Scientist: One glutamate on a helix of this Desulfobacterales globin meets both CDR1 and CDR2 of our starting nanobody.

The target is: MNIEKLTEITPDLSKMPEKAISELSEKMDLLLAEMNEIMCKRPDVKSLVGEDNIQMMKDNHANHLRFVYSLLKQYNKKVLVDTVCWVYRSYRSRGFHVNYWAAQINTWIEIFKKHLSNTTYEAISPLYEWFSITIPHFSNLSDEELSNAQISVSCDKET

The nanobody starts as: QVQLQESGGGLVQAGGSLRLSCAASGTTLSILAMGWYRQAPGKEREFVATIAPRLGPLYADSVKGRFTISRDNAKNTVYLQMNSLKPEDTAVYYCAVILVGRSGLAVLLPYWGQGTQVTVSS

This is the structural model for those sequences.
Amino acid sequence: MNIEKLTEITPDLSKMPEKAISELSEKMDLLLAEMNEIMCKRPDVKSLVGEDNIQMMKDNHANHLRFVYSLLKQYNKKVLVDTVCWVYRSYRSRGFHVNYWAAQINTWIEIFKKHLSNTTYEAISPLYEWFSITIPHFSNLSDEELSNAQISVSCDKET
Amino acid sequence: QVQLQESGGGLVQAGGSLRLSCAASGTTLSILAMGWYRQAPGKEREFVATIAPRLGPLYADSVKGRFTISRDNAKNTVYLQMNSLKPEDTAVYYCAVILVGRSGLAVLLPYWGQGTQVTVSS
Repeated sequence: MNIEKLTEITPDLSKMPEKAISELSEKMDLLLAEMNEIMCKRPDVKSLVGEDNIQMMKDNHANHLRFVYSLLKQYNKKVLVDTVCWVYRSYRSRGFHVNYWAAQINTWIEIFKKHLSNTTYEAISPLYEWFSITIPHFSNLSDEELSNAQISVSCDKET
Repeated sequence: QVQLQESGGGLVQAGGSLRLSCAASGTTLSILAMGWYRQAPGKEREFVATIAPRLGPLYADSVKGRFTISRDNAKNTVYLQMNSLKPEDTAVYYCAVILVGRSGLAVLLPYWGQGTQVTVSS
């Protein structure tokens, strides 16, 4: 699967309800705090991100919410796909394990179910299902690109 | 461990049709998405189709318009209707699932069955 095909299967979010966008913005600090708490308390967090990368993980959580908010206000399929591809490459090259993506996305889904209204949750759910379904495709694409640049990506895990 | 049981493969002439089925059982984790991959002799395994509850079905370009994926959530079963089959569709077809656990547990992808052989003769 390539970038063009991934773009074709991306959901159309250009008609996101204003109330859903406003609710995400109003609750952003709460959602971020809970995401940081849950992920930092995982017994396997250092295996997922690397021992020295906890702050980088927290920065990613904040960047994720800011990006999603901006994307919902001004939707662009190509920006979404290009950004996700860059995020995969960047974090894989820094030693994040491939299993981190499923852990992150599943945790966002749980947090949104808990704190967002049903209407807002239903409106954003196609985006997060797309994130989940495309994990193998973005993972393969980013690993190929890192190999083609002759950069050996070694995810050394520290206890 | 999730158990995946594929069925419906066989030998068919070009232009023919087959319907694959895959039932998932043996897990307490939620099944988010179900799909199909295939592997031809001497080639890498490739994506065919996937389906999830709120996102519509997704297809590889090589099968778009010929294959239709569908899902019975009550039976945790995915189907692949394959029409207008070509010799290049000859492969072992593998069922795959995306699992989600409680509290955001990691999902291992893809979890595979043993596969079902599809052979399309000219």

Colleague: That is the target's E129, numbering sequentially along each chain rather than by an antibody scheme. All structures and binding changes here are computed predictions, not observations. Mutations always refer to the binder.

Scientist: Take R54Y+R102S. In CDR2, R54 lies against target E122, S125 and E129, forming salt bridges with both glutamates. R102 in CDR3 has no steady partner. In which direction does the pair push predicted binding?

Colleague: Upward, so both carry forward. Y54 gives up the salt bridges, adds target P126 to its packing partners and keeps a backbone hydrogen bond to E129. A flat ring may suit this helical surface, though neither mutation is tested alone.

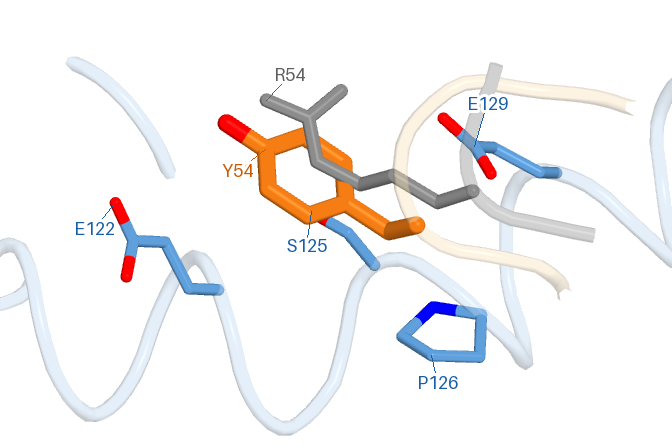
R54Y is shown with the old side chain gray, the new one orange, and target E122, S125, P126 and E129 blue. Throughout, dashed lines are the polar contacts of just the one model drawn; only those that persist from model to model count as bonds in the text.

Scientist: L105 in CDR3 now has no stable contact. Would the L105R variant lose grip on the target?

Colleague: No, its predicted grip stays about the same, so we keep leucine. The arginine only grazes target R42, probably too lightly to matter.

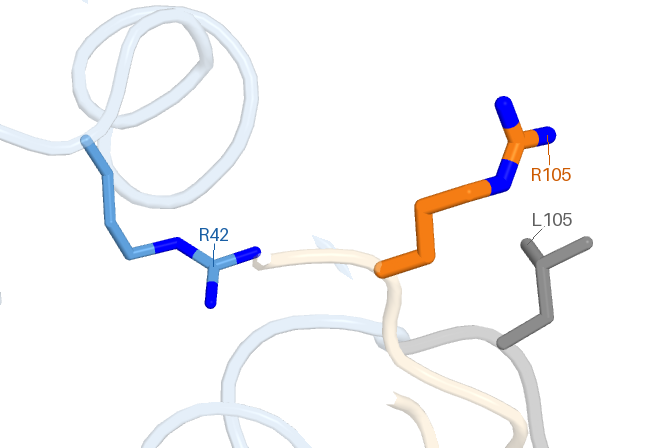
L105R appears near target R42, with the old binder laid onto the new pose.

Scientist: Y54 rests on target E122, S125, P126 and E129. With Y54W, does the binder become less sticky?

Colleague: Yes, far less sticky in the prediction, and no reliable bound arrangement emerges. Tryptophan's double ring may be too bulky where tyrosine fits.

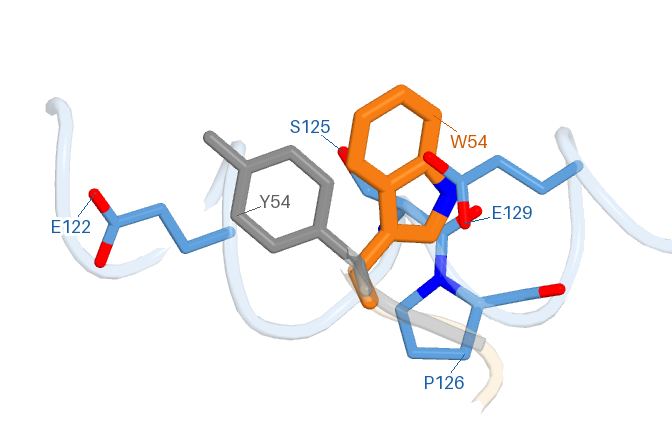
Y54W is laid onto the earlier pose beside target E122, S125, P126 and E129.

Scientist: L55 in CDR2 sits against target P11, P126, E129 and W130, while L105 lacks a steady partner. Which way does L55F+L105Q push binding?

Colleague: Downward, by prediction. F55 trades target P126 for I133, and Q105 brushes R42. In the framework, F47 loses target I9, while D61 gains a salt bridge to target K5. The rigid phenyl ring may shift the binder's seating, but the two mutations aren't separated.

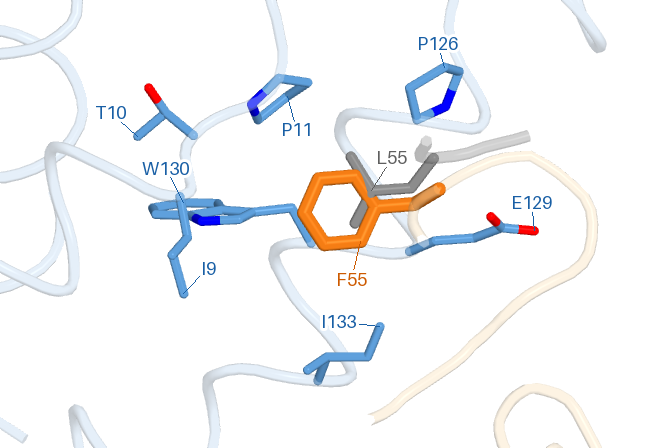
L55F is shown among target I9, T10, P11, P126, E129, W130 and I133.

Scientist: L55M+Y59V changes that same leucine and CDR2's Y59, which skims target I9. Would this variant lose grip?

Colleague: No, its modelled grip is about level, and it isn't kept. M55 exchanges target P11 for I133, and V59 still skims I9. Flexible, nonpolar methionine seems a reasonable substitute for leucine.

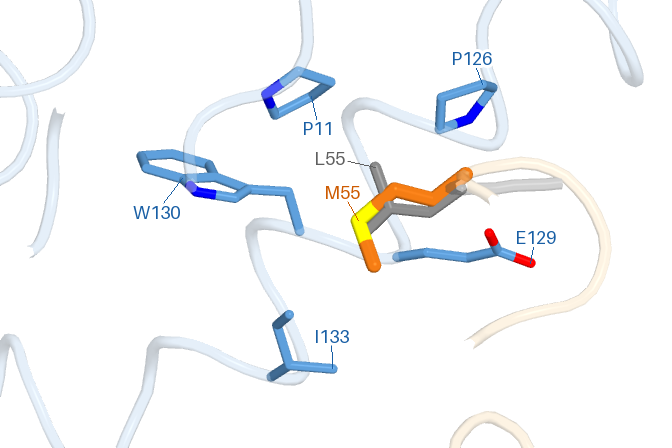
L55M is shown with target P126, E129, W130 and I133.

Scientist: Back at the unengaged L105, does L105T make the binder less sticky?

Colleague: No, it is predicted to be about equally sticky, so leucine stays. Threonine hardly reaches target R42, which likely leaves little to gain or lose.

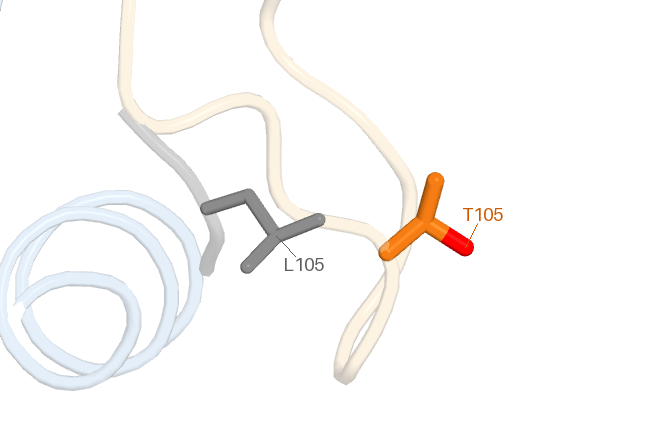
L105T is shown with the old binder laid onto the new pose and no target residue near enough to draw.

Scientist: Y54H+L109M replaces the tyrosine on the target's E122 to E129 stretch and a CDR3 leucine that grazes target P136. Where does that push binding?

Colleague: Nowhere much; predicted binding stays put, and neither is adopted. H54 keeps tyrosine's contacts and adds a hydrogen bond to E129, while M109 still grazes P136. This suggests that another single ring can do tyrosine's job.

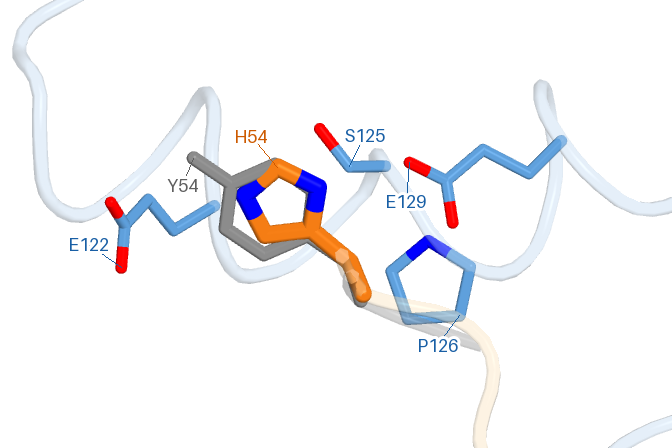
Y54H is shown against target E122, S125, P126 and E129.

Scientist: In CDR2, A52 lies against target E129, and Y59 lightly touches I9. If A52P+Y59N were made, would it lose grip?

Colleague: Yes, its predicted grip loosens greatly, and the binder can't be placed with confidence. Proline may distort the loop whose backbone holds E129, although the asparagine could contribute.

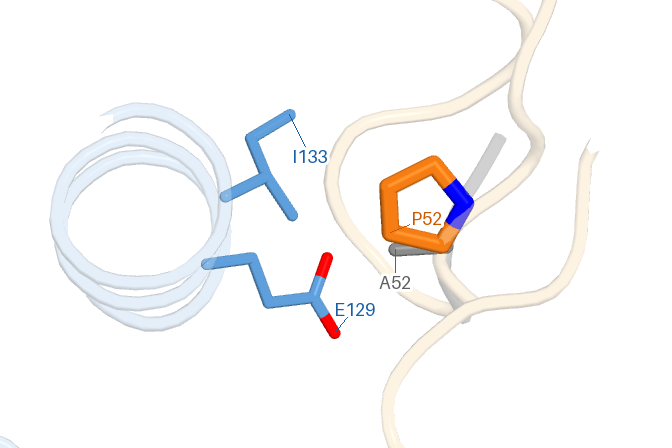
A52P is shown beside target E129 and I133.

Scientist: L109 only just reaches target P136. Is the L109F variant less sticky?

Colleague: No, its computed stickiness is about equal, so we retain leucine. F109 finds no lasting contact, so its extra nonpolar surface apparently goes unused.

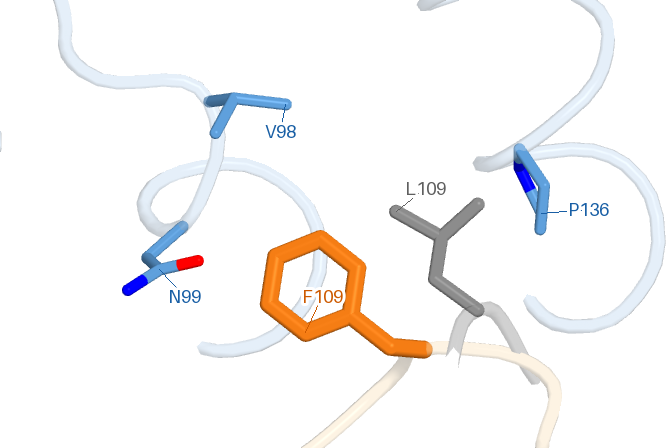
L109F is shown with target V98, N99 and P136.

Scientist: Y54S+L105I changes the ring covering target E122, S125, P126 and E129, plus the unengaged CDR3 leucine. In which direction does binding move?

Colleague: Downward, in the prediction. S54 hydrogen-bonds to E129 but packs only against S125 and P126, and I105 brushes target R42. Lost packing at 54 is the likelier cause, since the lone mutations at 105 change little.

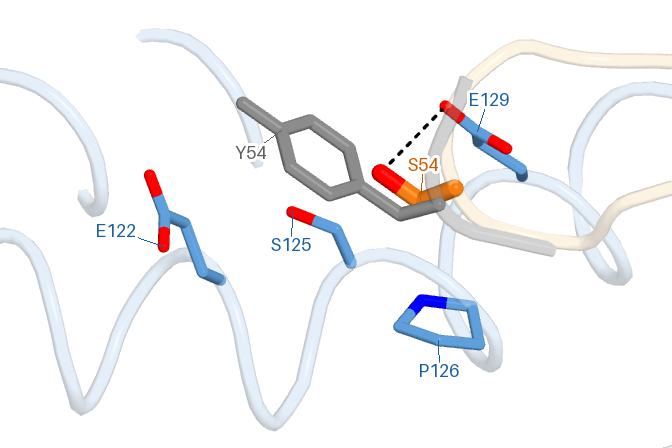
Y54S is shown beside target E122, S125, P126 and E129.

Scientist: T50 in CDR2 rests on target I133, and A106 in CDR3 grazes target N99. Would T50E+A106V loosen the grip?

Colleague: Yes, it is expected to loosen sharply, with no trustworthy pose. Burying a charge against isoleucine could be costly, or valine could crowd CDR3. The pair doesn't distinguish these explanations.

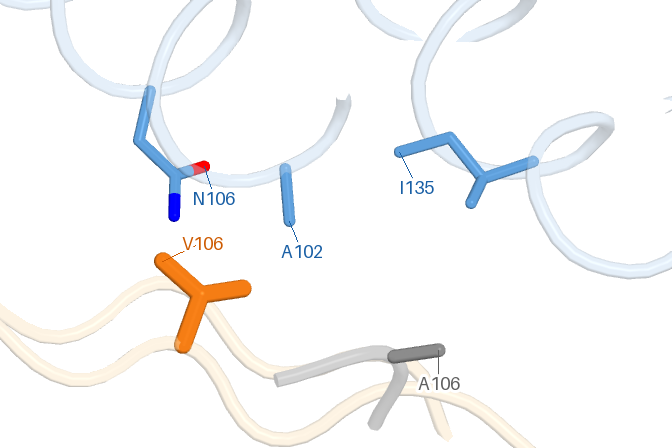
A106V is laid onto the earlier pose near target A102, N106 and I135.

Scientist: The binder's S102 has no regular partner. Does S102V leave it less sticky?

Colleague: No, about equally sticky as modelled, and serine stays. V102 merely skims target E110, so this position seems peripheral.

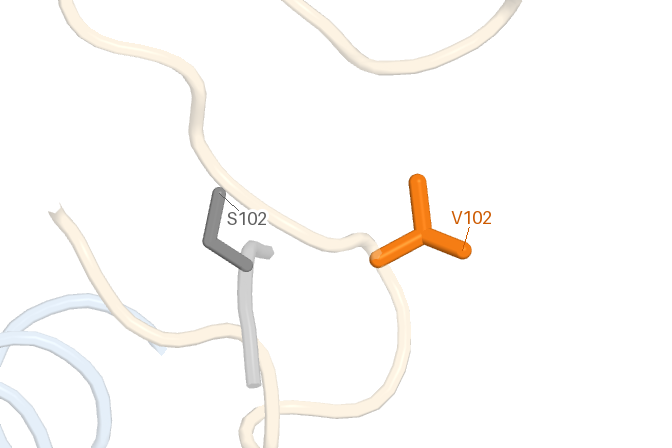
S102V is shown with the old binder laid onto the new pose and no target residue within drawing range.

Scientist: Y54 has two acidic neighbours on the target, E122 and E129. Which way does Y54K push binding?

Colleague: Downward, according to the prediction. K54 forms a salt bridge with E122 and retains the other partners. Binder L32 and L55 even gain target I133, and D61 gains a backbone hydrogen bond with target E8. Those contacts don't explain the decline, though an exposed salt bridge may be worth less than a ring's packing.

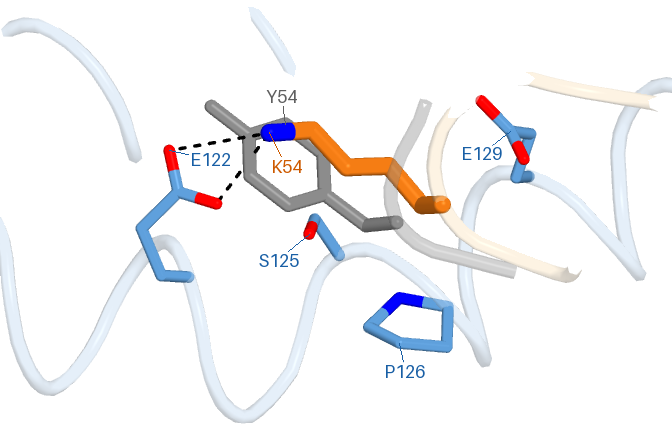
Y54K is shown with target E122, S125, P126 and E129.

Scientist: L32 in CDR1 brushes target E129 and S132, and L58 in CDR2 leans on target I9. Would L32S+L58H lose grip?

Colleague: Yes, its computed grip is far looser. S32 only grazes E129, while H58 stays on I9 and hydrogen-bonds to its backbone. Binder A33 loses target I133, and F47 loses I9, although L55 picks up I133. Target K5 gains a salt bridge with binder D61 but also a like-charged neighbour in K64. Making both leucines polar may unsettle the surrounding hydrophobic packing.

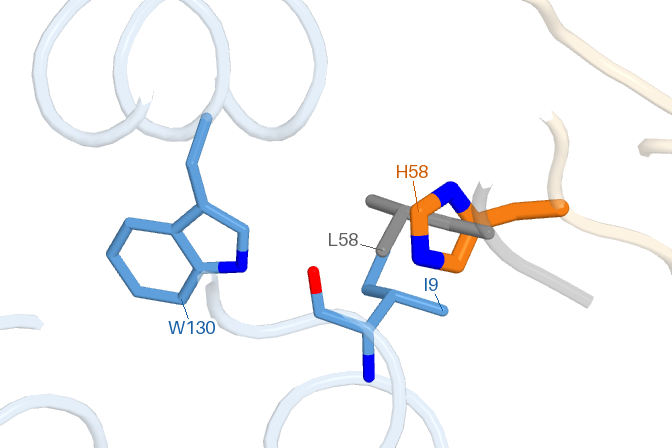
L58H is shown near target I9 and W130.

Scientist: The best design so far still carries just R54Y+R102S. Its P110, in CDR3, makes no steady contact. With P110H, does it become less sticky?

Colleague: No, it is predicted to become stickier, and this mutation carries forward. H110 hydrogen-bonds to the backbone of target S132 and lies against P136. Histidine probably helps by offering both a polar nitrogen and a flat face.

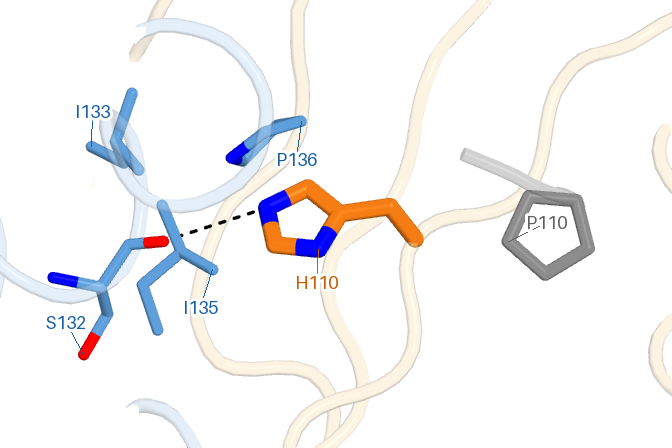
P110H is shown with target S132, I133, I135 and P136, the old binder laid onto the new pose.

Scientist: In that design, CDR2's P53 grazes target E129, and A106 lightly touches target R42, A102, A103, N106 and T107. In which direction does P53R+A106P push binding?

Colleague: Upward, as predicted, and both are kept. R53 makes a backbone hydrogen bond to E129. P106 makes one to R42 and rests on target E110. Binder L32 settles against target S132, V107 packs against A102, and L108 forms a backbone-to-backbone hydrogen bond with A102. Removing proline at 53 frees a backbone NH, while adding it at 106 may steady CDR3, but neither can be credited alone.

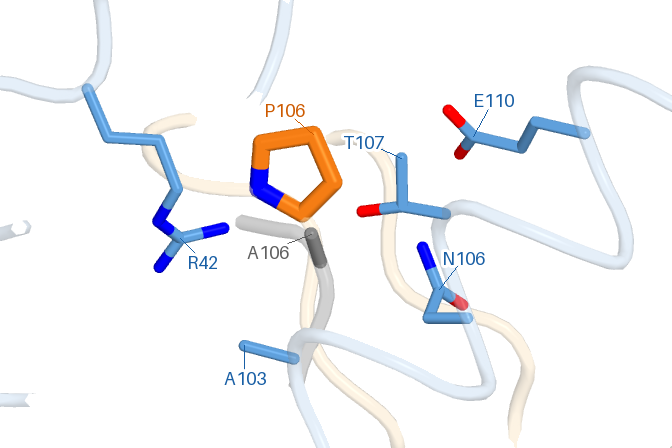
A106P is shown among target R42, A103, N106, T107 and E110.

Scientist: Which design is best overall?

Colleague: The one carrying P53R+R54Y+R102S+A106P+P110H. It is predicted to bind far better than the start, with a confidently modelled interface.

Its sequence is: QVQLQESGGGLVQAGGSLRLSCAASGTTLSILAMGWYRQAPGKEREFVATIARYLGPLYADSVKGRFTISRDNAKNTVYLQMNSLKPEDTAVYYCAVILVGSSGLPVLLHYWGQGTQVTVSS

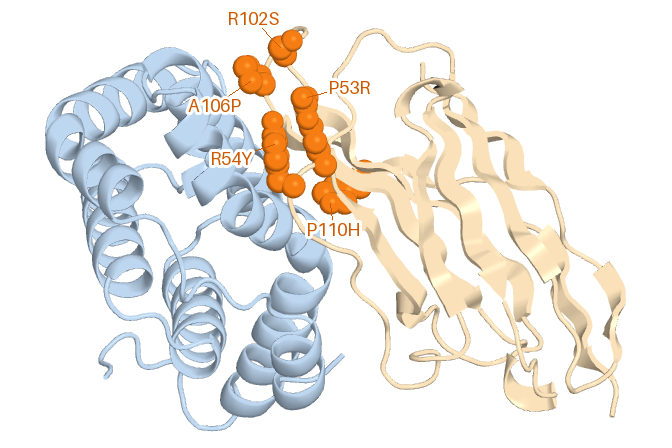
The final complex shows the target in pale blue and the binder in pale orange, with side chains that differ from the start as orange spheres.

Scientist: What does this target want from a binder?

Colleague: The predictions favor a CDR2 whose backbone at 53, 54 and 55 hydrogen-bonds to target E129. Position 54 does best with a single ring, tyrosine or apparently histidine, and 55 with leucine or possibly methionine. Around them, uncharged side chains cover nonpolar patches: binder A33, T50 and I98 on target I133, and F47 and L58 on target I9.

In CDR3, they favor histidine at 110 against target S132 and P136, with P106 reaching target R42 and E110, and nonpolar V107 and L108 on target A102. Binder positions 102, 105 and 109 look tolerant where tested alone, though L105 ends up against target R42, P43 and D44.

The predictions argue against tryptophan or lysine at 54, and probably serine. On the weaker evidence of paired mutations, they also discourage proline at 52, phenylalanine at 55, a charge at 50, and polar replacements at 32 and 58. A new salt bridge or hydrogen bond doesn't reliably improve predicted binding when packing is lost.